Varying a minibinder against a PKD domain-containing protein

The target is a PKD domain-containing protein from Actinomycetes.

Target sequence: MIWRQTLVGGEVVDPWESVGVTCYSDVAPGARPTLSMADIVQAFKRTPWSKPQVSSQPAGNTTLVNLTTFYKVDWTADGFAPGEVDTSTLLGIRVSIRPRLVGFTYTFGDGSSIGPTTSTGGVYPDGDITHVYREPGSFPVRVNTTFGADFSLDGTEWNPIPATVTVPGPATDVTVREARGVLVSR

Starting binder: MKKVLFTFPWGQKHTFRVTKEDIRFMGHDDGEEPSEDFLEDFLEHIAPIPDINPEELKYEVVG

The predicted pose of the binder on its target:
């Protein structure tokens, strides 16, 4: 627990302190514990955020050397996704936290990446999250998602949390084959 | 050497370079053009890589 919020001489010194984090008429320092922005930030960081996975075209996470491979985000049901409100009680105060998508970074396992971007990708011909592998191998592909959030103490007025969290996604192992390599194994 | 243009079922095109040694390695005649038998055998090797049925690949010898 960090510092409780108070009014100094009846003047509001910043907007965070004016949003009513004190639920009672506690106007003096040291009187009773109150909810702080640091408490809200810690709650935001501890929320179990959704960890989206990538899917590929060609399907089945197998592609060819020199073939443009298309990726898109698959949202799973696990965790809190953008717009899903998490309501809990912090220090006796009901707090709602609503995640906001900031962006994605795609990593392709060969040291290359695309992002930050808000694109969820797509398929041929218009998908914009693409990669070409020049050598055969197995490459871990991930999408890392950056969330911001807003909070509300009354369910109607929403204020930004001054923090973000970046959630690494699970690896999808993409197998890259050469046509010639398949012939040799015959 | 010949080029074989493949069209995937979603419309994407990809070119493979096929040599006389590739044809011979697969046990086929190394004539002037890849035979239909060779191309059918080649399709059976390529199609599983993008997880598609060989009948879904279209091909054309383009040079």
């Amino acid at each position: 627990m960090i510092w409780r919020q108070t009014l100094v001489g009846g003047e509001v010194v910043d907007p965070w302190e004016s949003v009513g984090v004190t639920c009672y008429s506690d106007v003096a320092p040291g009187a009773r514990p109150t909810l702080s922005m640091a408490d809200i930030v810690q709650a935001f960081k501890r929320t179990p955020w959704s960890k989206p996975q990538v899917s590929s075209q060609p399907a089945g996470n197998t592609t060819l050397v020199n073939l443009t491979t298309f990726y898109k985000v698959d949202w799973t049901a696990d965790g809190f996704a953008p717009g899903e409100v998490d309501t809990s009680t912090l220090l006796g105060i009901r707090v709602s936290i609503r995640p906001r998508l900031v962006g994605f970074t795609y990593t392709f396992g060969d040291g290359s990446s695309i992002g930050p971007t808000t694109s969820t990708g797509g398929v041929y011909p218009d998908g914009d999250i693409t990669h070409v592998y020049r050598e055969p191998g197995s490459f871990p592909v991930r999408v890392n998602t950056t969330f911001g959030a807003d909070f509300s103490l009354d369910g109607t007025e929403w204020n930004p949390i001054p923090a973000t969290v970046t959630v690494p996604g699970p690896a999808t192992d993409v197998t890259v084959r050469e046509a010639r390599g398949v012939l040799v194994s015959r | 050497m010949k080029k074989v243009l493949f069209t995937f079922p979603w419309g994407q095109k990809h070119t493979f370079r096929v040599t006389k040694e590739d044809i011979r390695f697969m046990g086929h005649d190394d004539g002037e053009e890849p035979s239909e038998d060779f191309l059918e055998d080649f399709l059976e090797h390529i199609a599983p890589i993008p997880d598609i049925n060989p009948e879904e690949l279209k091909y054309e010898v383009v040079g």

All structures and binding changes here are computational predictions, and none comes from an experiment.

What happens when the binder takes Gly11→Thr in its second strand and Pro50→Val in its second helix? Predicted affinity falls sharply, leaving the starting design as the incumbent, the best so far. Gly11 grazes the target's Tyr124 and Pro50 rests on the target's Pro58, but the mutant cannot be placed reliably. Threonine may disfavor a backbone shape open to glycine, though either change could be responsible.

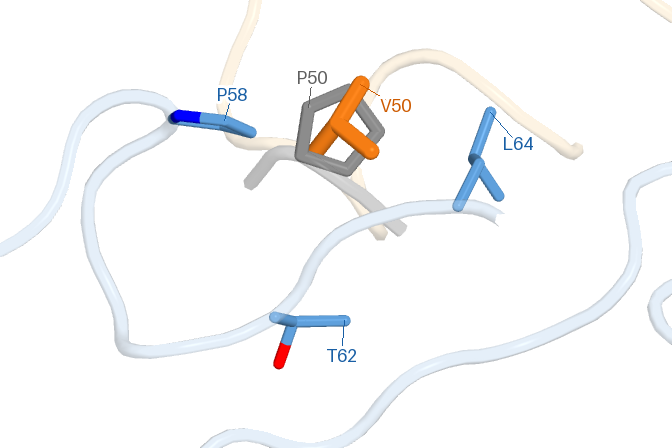
Pro50→Val, with the old side chain in gray, the new one in orange, and target residues Pro58, Thr62 and Leu64 in blue. Only one of the repeated predictions is pictured each time, with dashes for its possible hydrogen bonds; the text counts only contacts that most of the models share.

How does the binder fare with Phe8→Thr in the first strand and Asp22→Ser in the first helix? The pair brings a large predicted loss and is dropped. In the incumbent, Phe8 leans on the target's Leu67, while Asp22 forms a salt bridge with the target's Arg180 and touches its Leu183. The mutant has no dependable bound arrangement, plausibly because it gives up both a hydrophobic ring and a complementary charge.

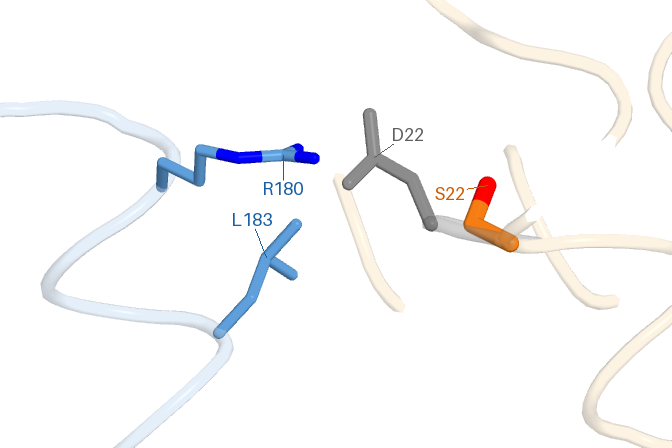
Asp22→Ser, laid onto the earlier design's pose beside target Arg180 and Leu183.

What does Trp10→Arg do in the loop between the binder's first two strands? It is predicted to diminish binding greatly, so tryptophan stays. Trp10 lies against Gln57, Pro58 and Tyr124 of the target, whereas the mutant's position is uncertain. Proline and tyrosine rings make good partners for a broad aromatic face, which a flexible, charged arginine probably cannot replace.

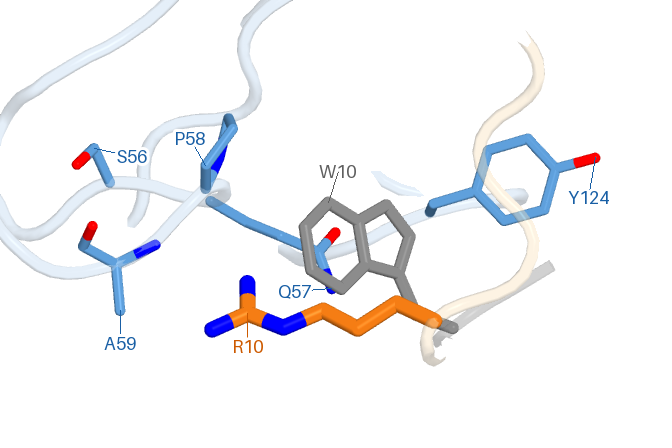
Trp10→Arg, overlaid on the earlier pose near target Gln57, Pro58 and Tyr124.

What about Ile49→Leu in the second helix? Computed binding holds about level, and the incumbent stands. Isoleucine meets the target's Leu64, Arg177 and Val182, while leucine keeps Leu64 and turns toward Thr62 and Thr63. One set of packing partners seems about as useful as the other.

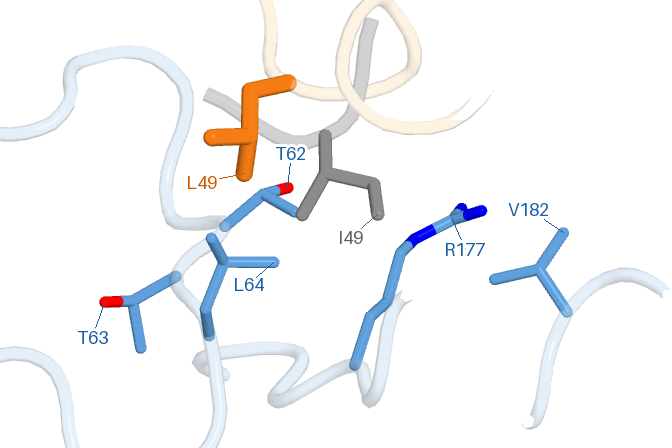
Ile49→Leu among target residues Thr62, Thr63, Leu64, Arg177 and Val182.

Does Asp51→Leu, in the loop after that helix, make a difference? Predicted affinity hardly moves, and the change is not kept. Aspartate only brushes the target's Ala59, and leucine settles on neighboring Gly60, which has no side chain to help bury it. Elsewhere, binder Phe25 loses contact with target Leu183, perhaps offsetting any benefit.

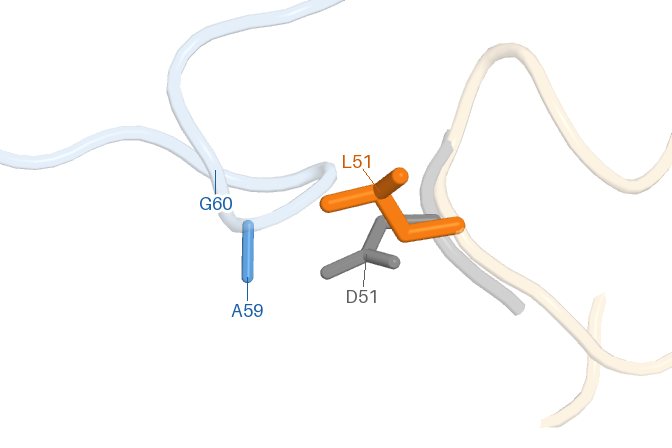
Asp51→Leu next to target Ala59 and Gly60.

What comes of pairing Arg17→Asp in the second strand with Phe25→Ala in the first helix? Computed binding goes up, and this mutant becomes the incumbent. Arg17 has no lasting partner, but Asp17 makes a backbone hydrogen bond to target Arg180, and binder Gly11 gains one to target Tyr124. Alanine only skims the target's Leu183 and Val184, where phenylalanine presses against them. Reversing a positive charge near Arg180 may help, as may shedding bulk, but the two effects cannot be separated.

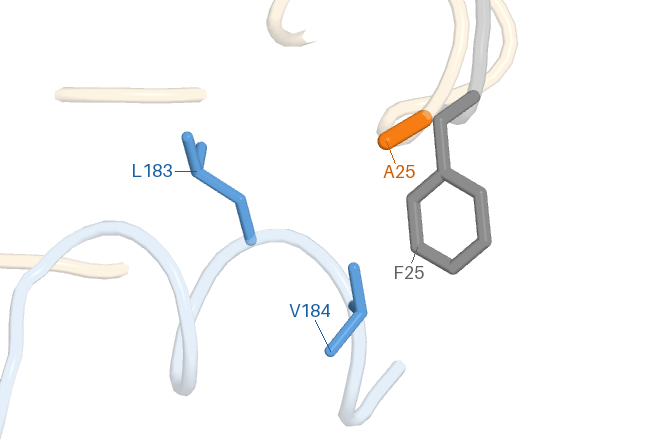
Phe25→Ala beside target Leu183 and Val184.

How does the new incumbent respond to Phe16→Ile in the second strand? There is no clear predicted gain or loss, so Phe16 remains. Its ring spans the target's Leu64 and Ala179, while isoleucine reaches only Ala179. A smaller hydrophobic side chain appears sufficient here.

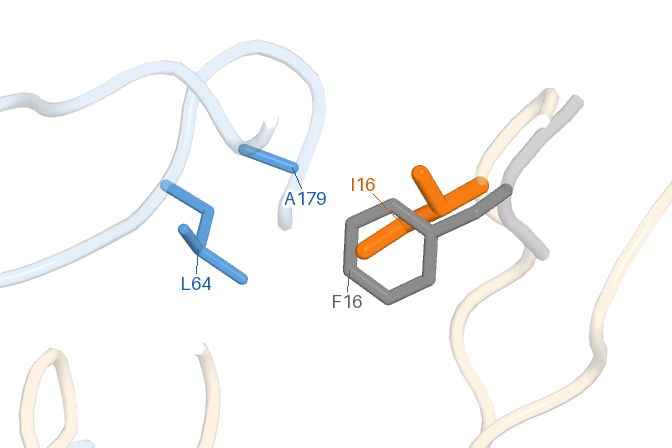
Phe16→Ile with target Leu64 and Ala179.

And Met26→Phe, in the first helix? Predicted binding is essentially unchanged, and methionine is retained. The ring makes less contact with target Leu183 than methionine does. Binder His45 gains a hydrogen bond to the backbone of target Ala179, but binder Phe42 and Ile49 part from target Leu183 and Val182, respectively. These shifts may roughly cancel.

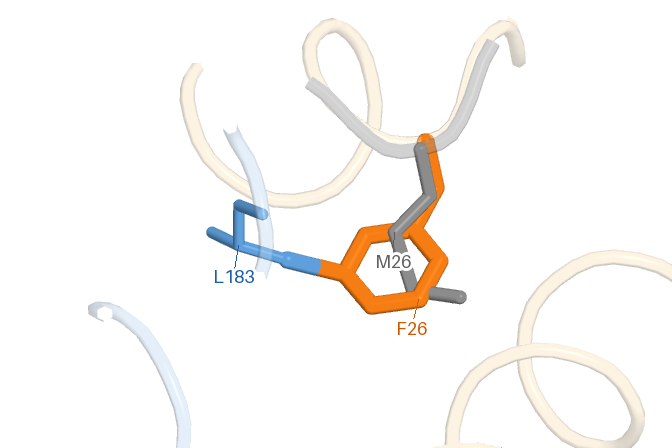
Met26→Phe near target Leu183.

What is the effect of Pro50→Leu in the second helix? It is predicted to boost binding and joins the incumbent. Proline touches only the target's Pro58, whereas leucine also extends to Thr63 and Leu64. Binder Ile46 now reaches Leu64 too, and binder His45 bonds to the backbone of target Ala179, although some packing on target Val182 and Leu183 disappears. The longer hydrophobic side chain probably fills this patch better, and leucine generally suits a helix more than proline or the valine tried earlier.

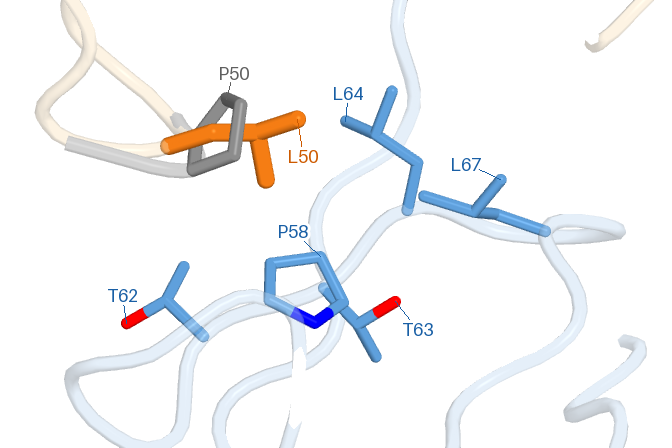
Pro50→Leu among target residues Pro58, Thr62, Thr63, Leu64 and Leu67.

What follows from Phe8→Gly in the first strand? Computed binding goes down steeply, and the change is discarded. Glycine removes the ring that covers target Leu67, and no trustworthy complex emerges. It may also loosen the strand. Because this change comes alone, it suggests that losing Phe8 contributes to the earlier result with threonine as well.

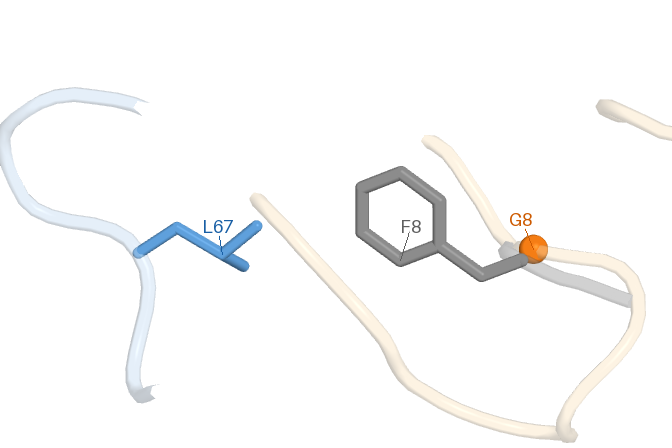
Phe8→Gly, placed on the earlier design's pose next to target Leu67.

How do Gln12→Ile in the second strand and Ala25→Tyr in the first helix work together? The result is a predicted loss, so neither is kept. Gln12 hydrogen-bonds to the backbone of target Thr68 and rests against target Tyr124. Isoleucine touches both but cannot form that bond. Meanwhile, alanine's packing on target Val184 gives way to tyrosine's glancing contact with Leu183 and Val184. The missing bond, an awkward ring or both could be the cause.

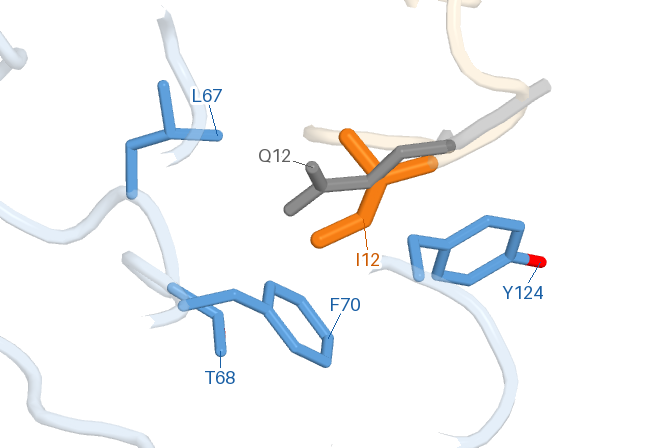
Gln12→Ile with target Leu67, Thr68, Phe70 and Tyr124.

Where does Pro48→Asp, in the second helix, leave the binder? Predicted affinity rises, making this mutant the incumbent. Neither residue has a persistent contact with the target, so the effect is presumably indirect. Binder Asp41 gains a salt bridge to target Arg186, while binder Asp17 loses its backbone bond to target Arg180. Removing a proline may let the helix settle more favorably, though the contacts do not establish this.

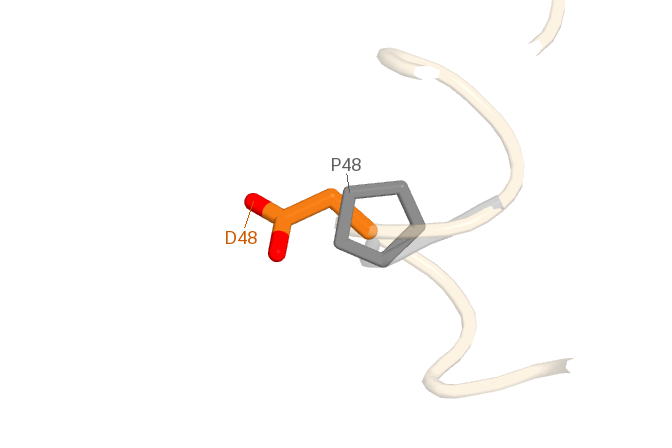
Pro48→Asp, with no target residue close enough to be drawn.

What if Gln12→Ile now comes with Ala25→Met? Computed binding stays about the same, as does the choice of incumbent. Isoleucine keeps target Tyr124 but again lacks the bond to Thr68. In this incumbent, Ala25 sits on target Gly181 and shares a backbone-to-backbone hydrogen bond with Leu183, and methionine contacts Val182 instead. Binder Leu50 picks up target Thr62, and the salt bridge to Arg186 opens. Methionine may be easier to accommodate than tyrosine, but the two mutants also differ at position 48.

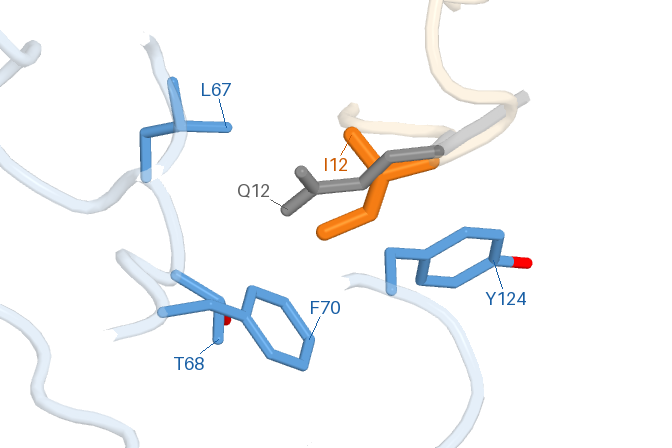
Gln12→Ile in this mutant, near target Leu67, Thr68, Phe70 and Tyr124.

How does Gln12→Arg do on its own? It is predicted to diminish binding, so glutamine stays. Arginine still meets target Tyr124 and both touches and hydrogen-bonds to Thr68, but glutamine's bond to the Thr68 backbone is gone, along with binder Asp41's salt bridge. The previous mutant loses both without a clear penalty, so arginine's length or charge may be the added burden.

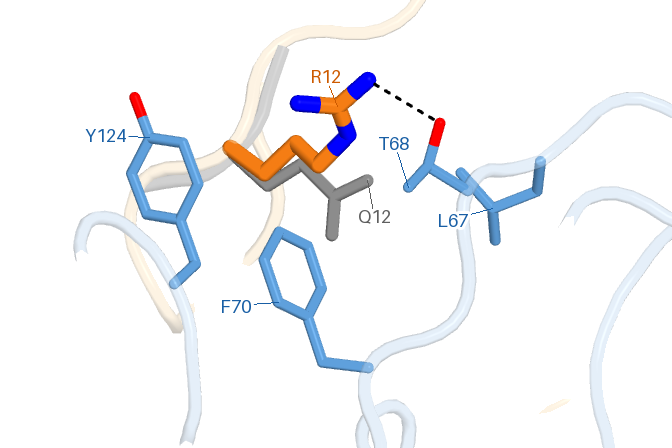
Gln12→Arg beside target Leu67, Thr68, Phe70 and Tyr124.

What does Asp41→Gln in the second helix bring? Predicted affinity is little altered, and aspartate remains. Glutamine trades the packing and salt bridge with target Arg186 for contact with target Val184. The bridge therefore looks replaceable, a reason not to credit it alone for the predicted gain from Pro48→Asp.

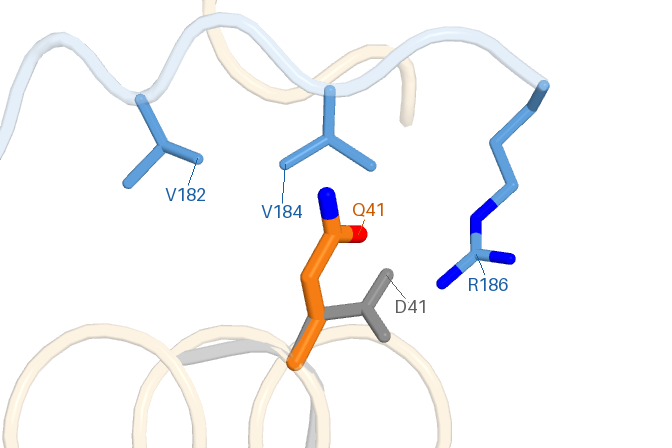
Asp41→Gln with target Val182, Val184 and Arg186.

What happens with a change in each helix, Met26→Phe and His45→Asn? The pair leaves computed binding roughly where it is and is not adopted. Met26 now only grazes target Leu183 and Val184, whereas phenylalanine lies against Arg180 and Gly181. Asparagine preserves histidine's hydrogen bond to the backbone of target Ala179 but gives up Val182, and the bridge to Arg186 is lost. The new packing may compensate for those losses.

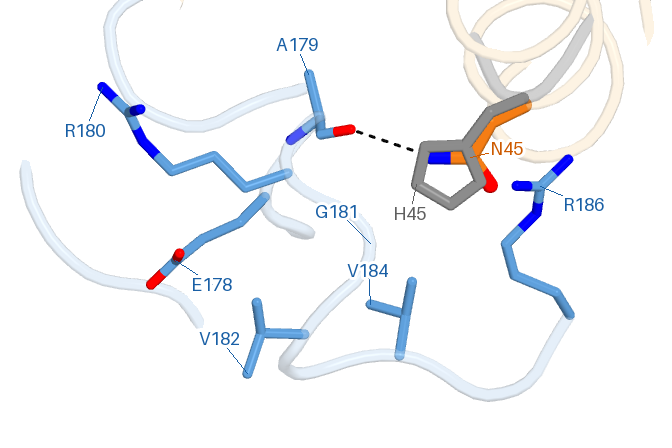
His45→Asn beside the target loop that includes Ala179, Arg180, Gly181 and Val182.

And what of His45→Asp alone? Predicted binding is much the same, so the incumbent keeps histidine. Aspartate hydrogen-bonds to the target backbone at Arg180 instead of Ala179 and no longer leans on Val182. This loop seems to accept several polar side chains, each finding a backbone partner.

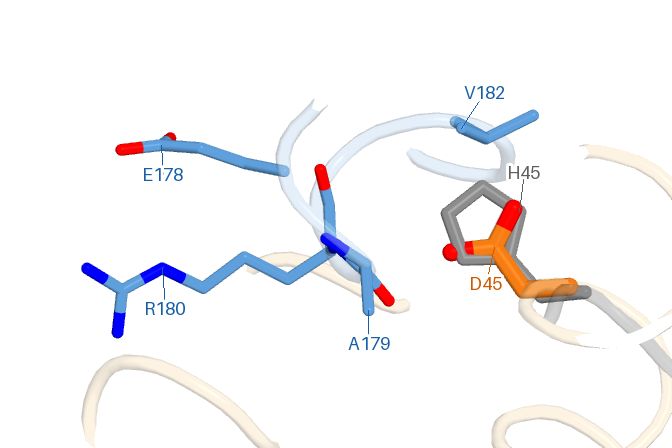
His45→Asp near target Glu178, Ala179, Arg180 and Val182.

The best design overall carries Arg17→Asp, Phe25→Ala, Pro48→Asp and Pro50→Leu. It shows a large predicted gain over the start, and its interface is modelled with confidence.

Final binder: MKKVLFTFPWGQKHTFDVTKEDIRAMGHDDGEEPSEDFLEDFLEHIADILDINPEELKYEVVG

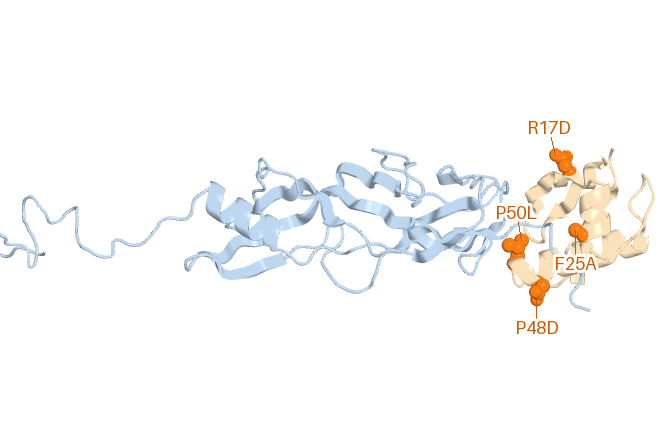
The whole final complex, with the target in pale blue, the binder in pale orange, and side chains that differ from the start as orange spheres.

So what does this target want from a binder? The predictions favor hydrophobic cover for its Pro58, Leu64, Leu67 and Tyr124. On the binder, that means aromatic rings at Phe8 and Trp10 and a leucine at position 50. Positions 16 and 49 also pack against the target, with some freedom in the shape of their hydrophobic side chains.

Around that core, the predictions favor glutamine over arginine at binder position 12, and aspartate over proline at 48, even without a direct contact. Along the target loop from Ala179 to Arg186, binder position 45 accepts histidine, asparagine or aspartate, and 41 accepts aspartate or glutamine. The binder's Asp22, paired with target Arg180, is worth keeping along with Asp17 and Ala25, although none is tested alone. The changes to avoid are stripping the rings from positions 8 and 10, putting arginine at 12 and, less certainly, placing a bulky aromatic at 25 or combining threonine at 11 with valine at 50.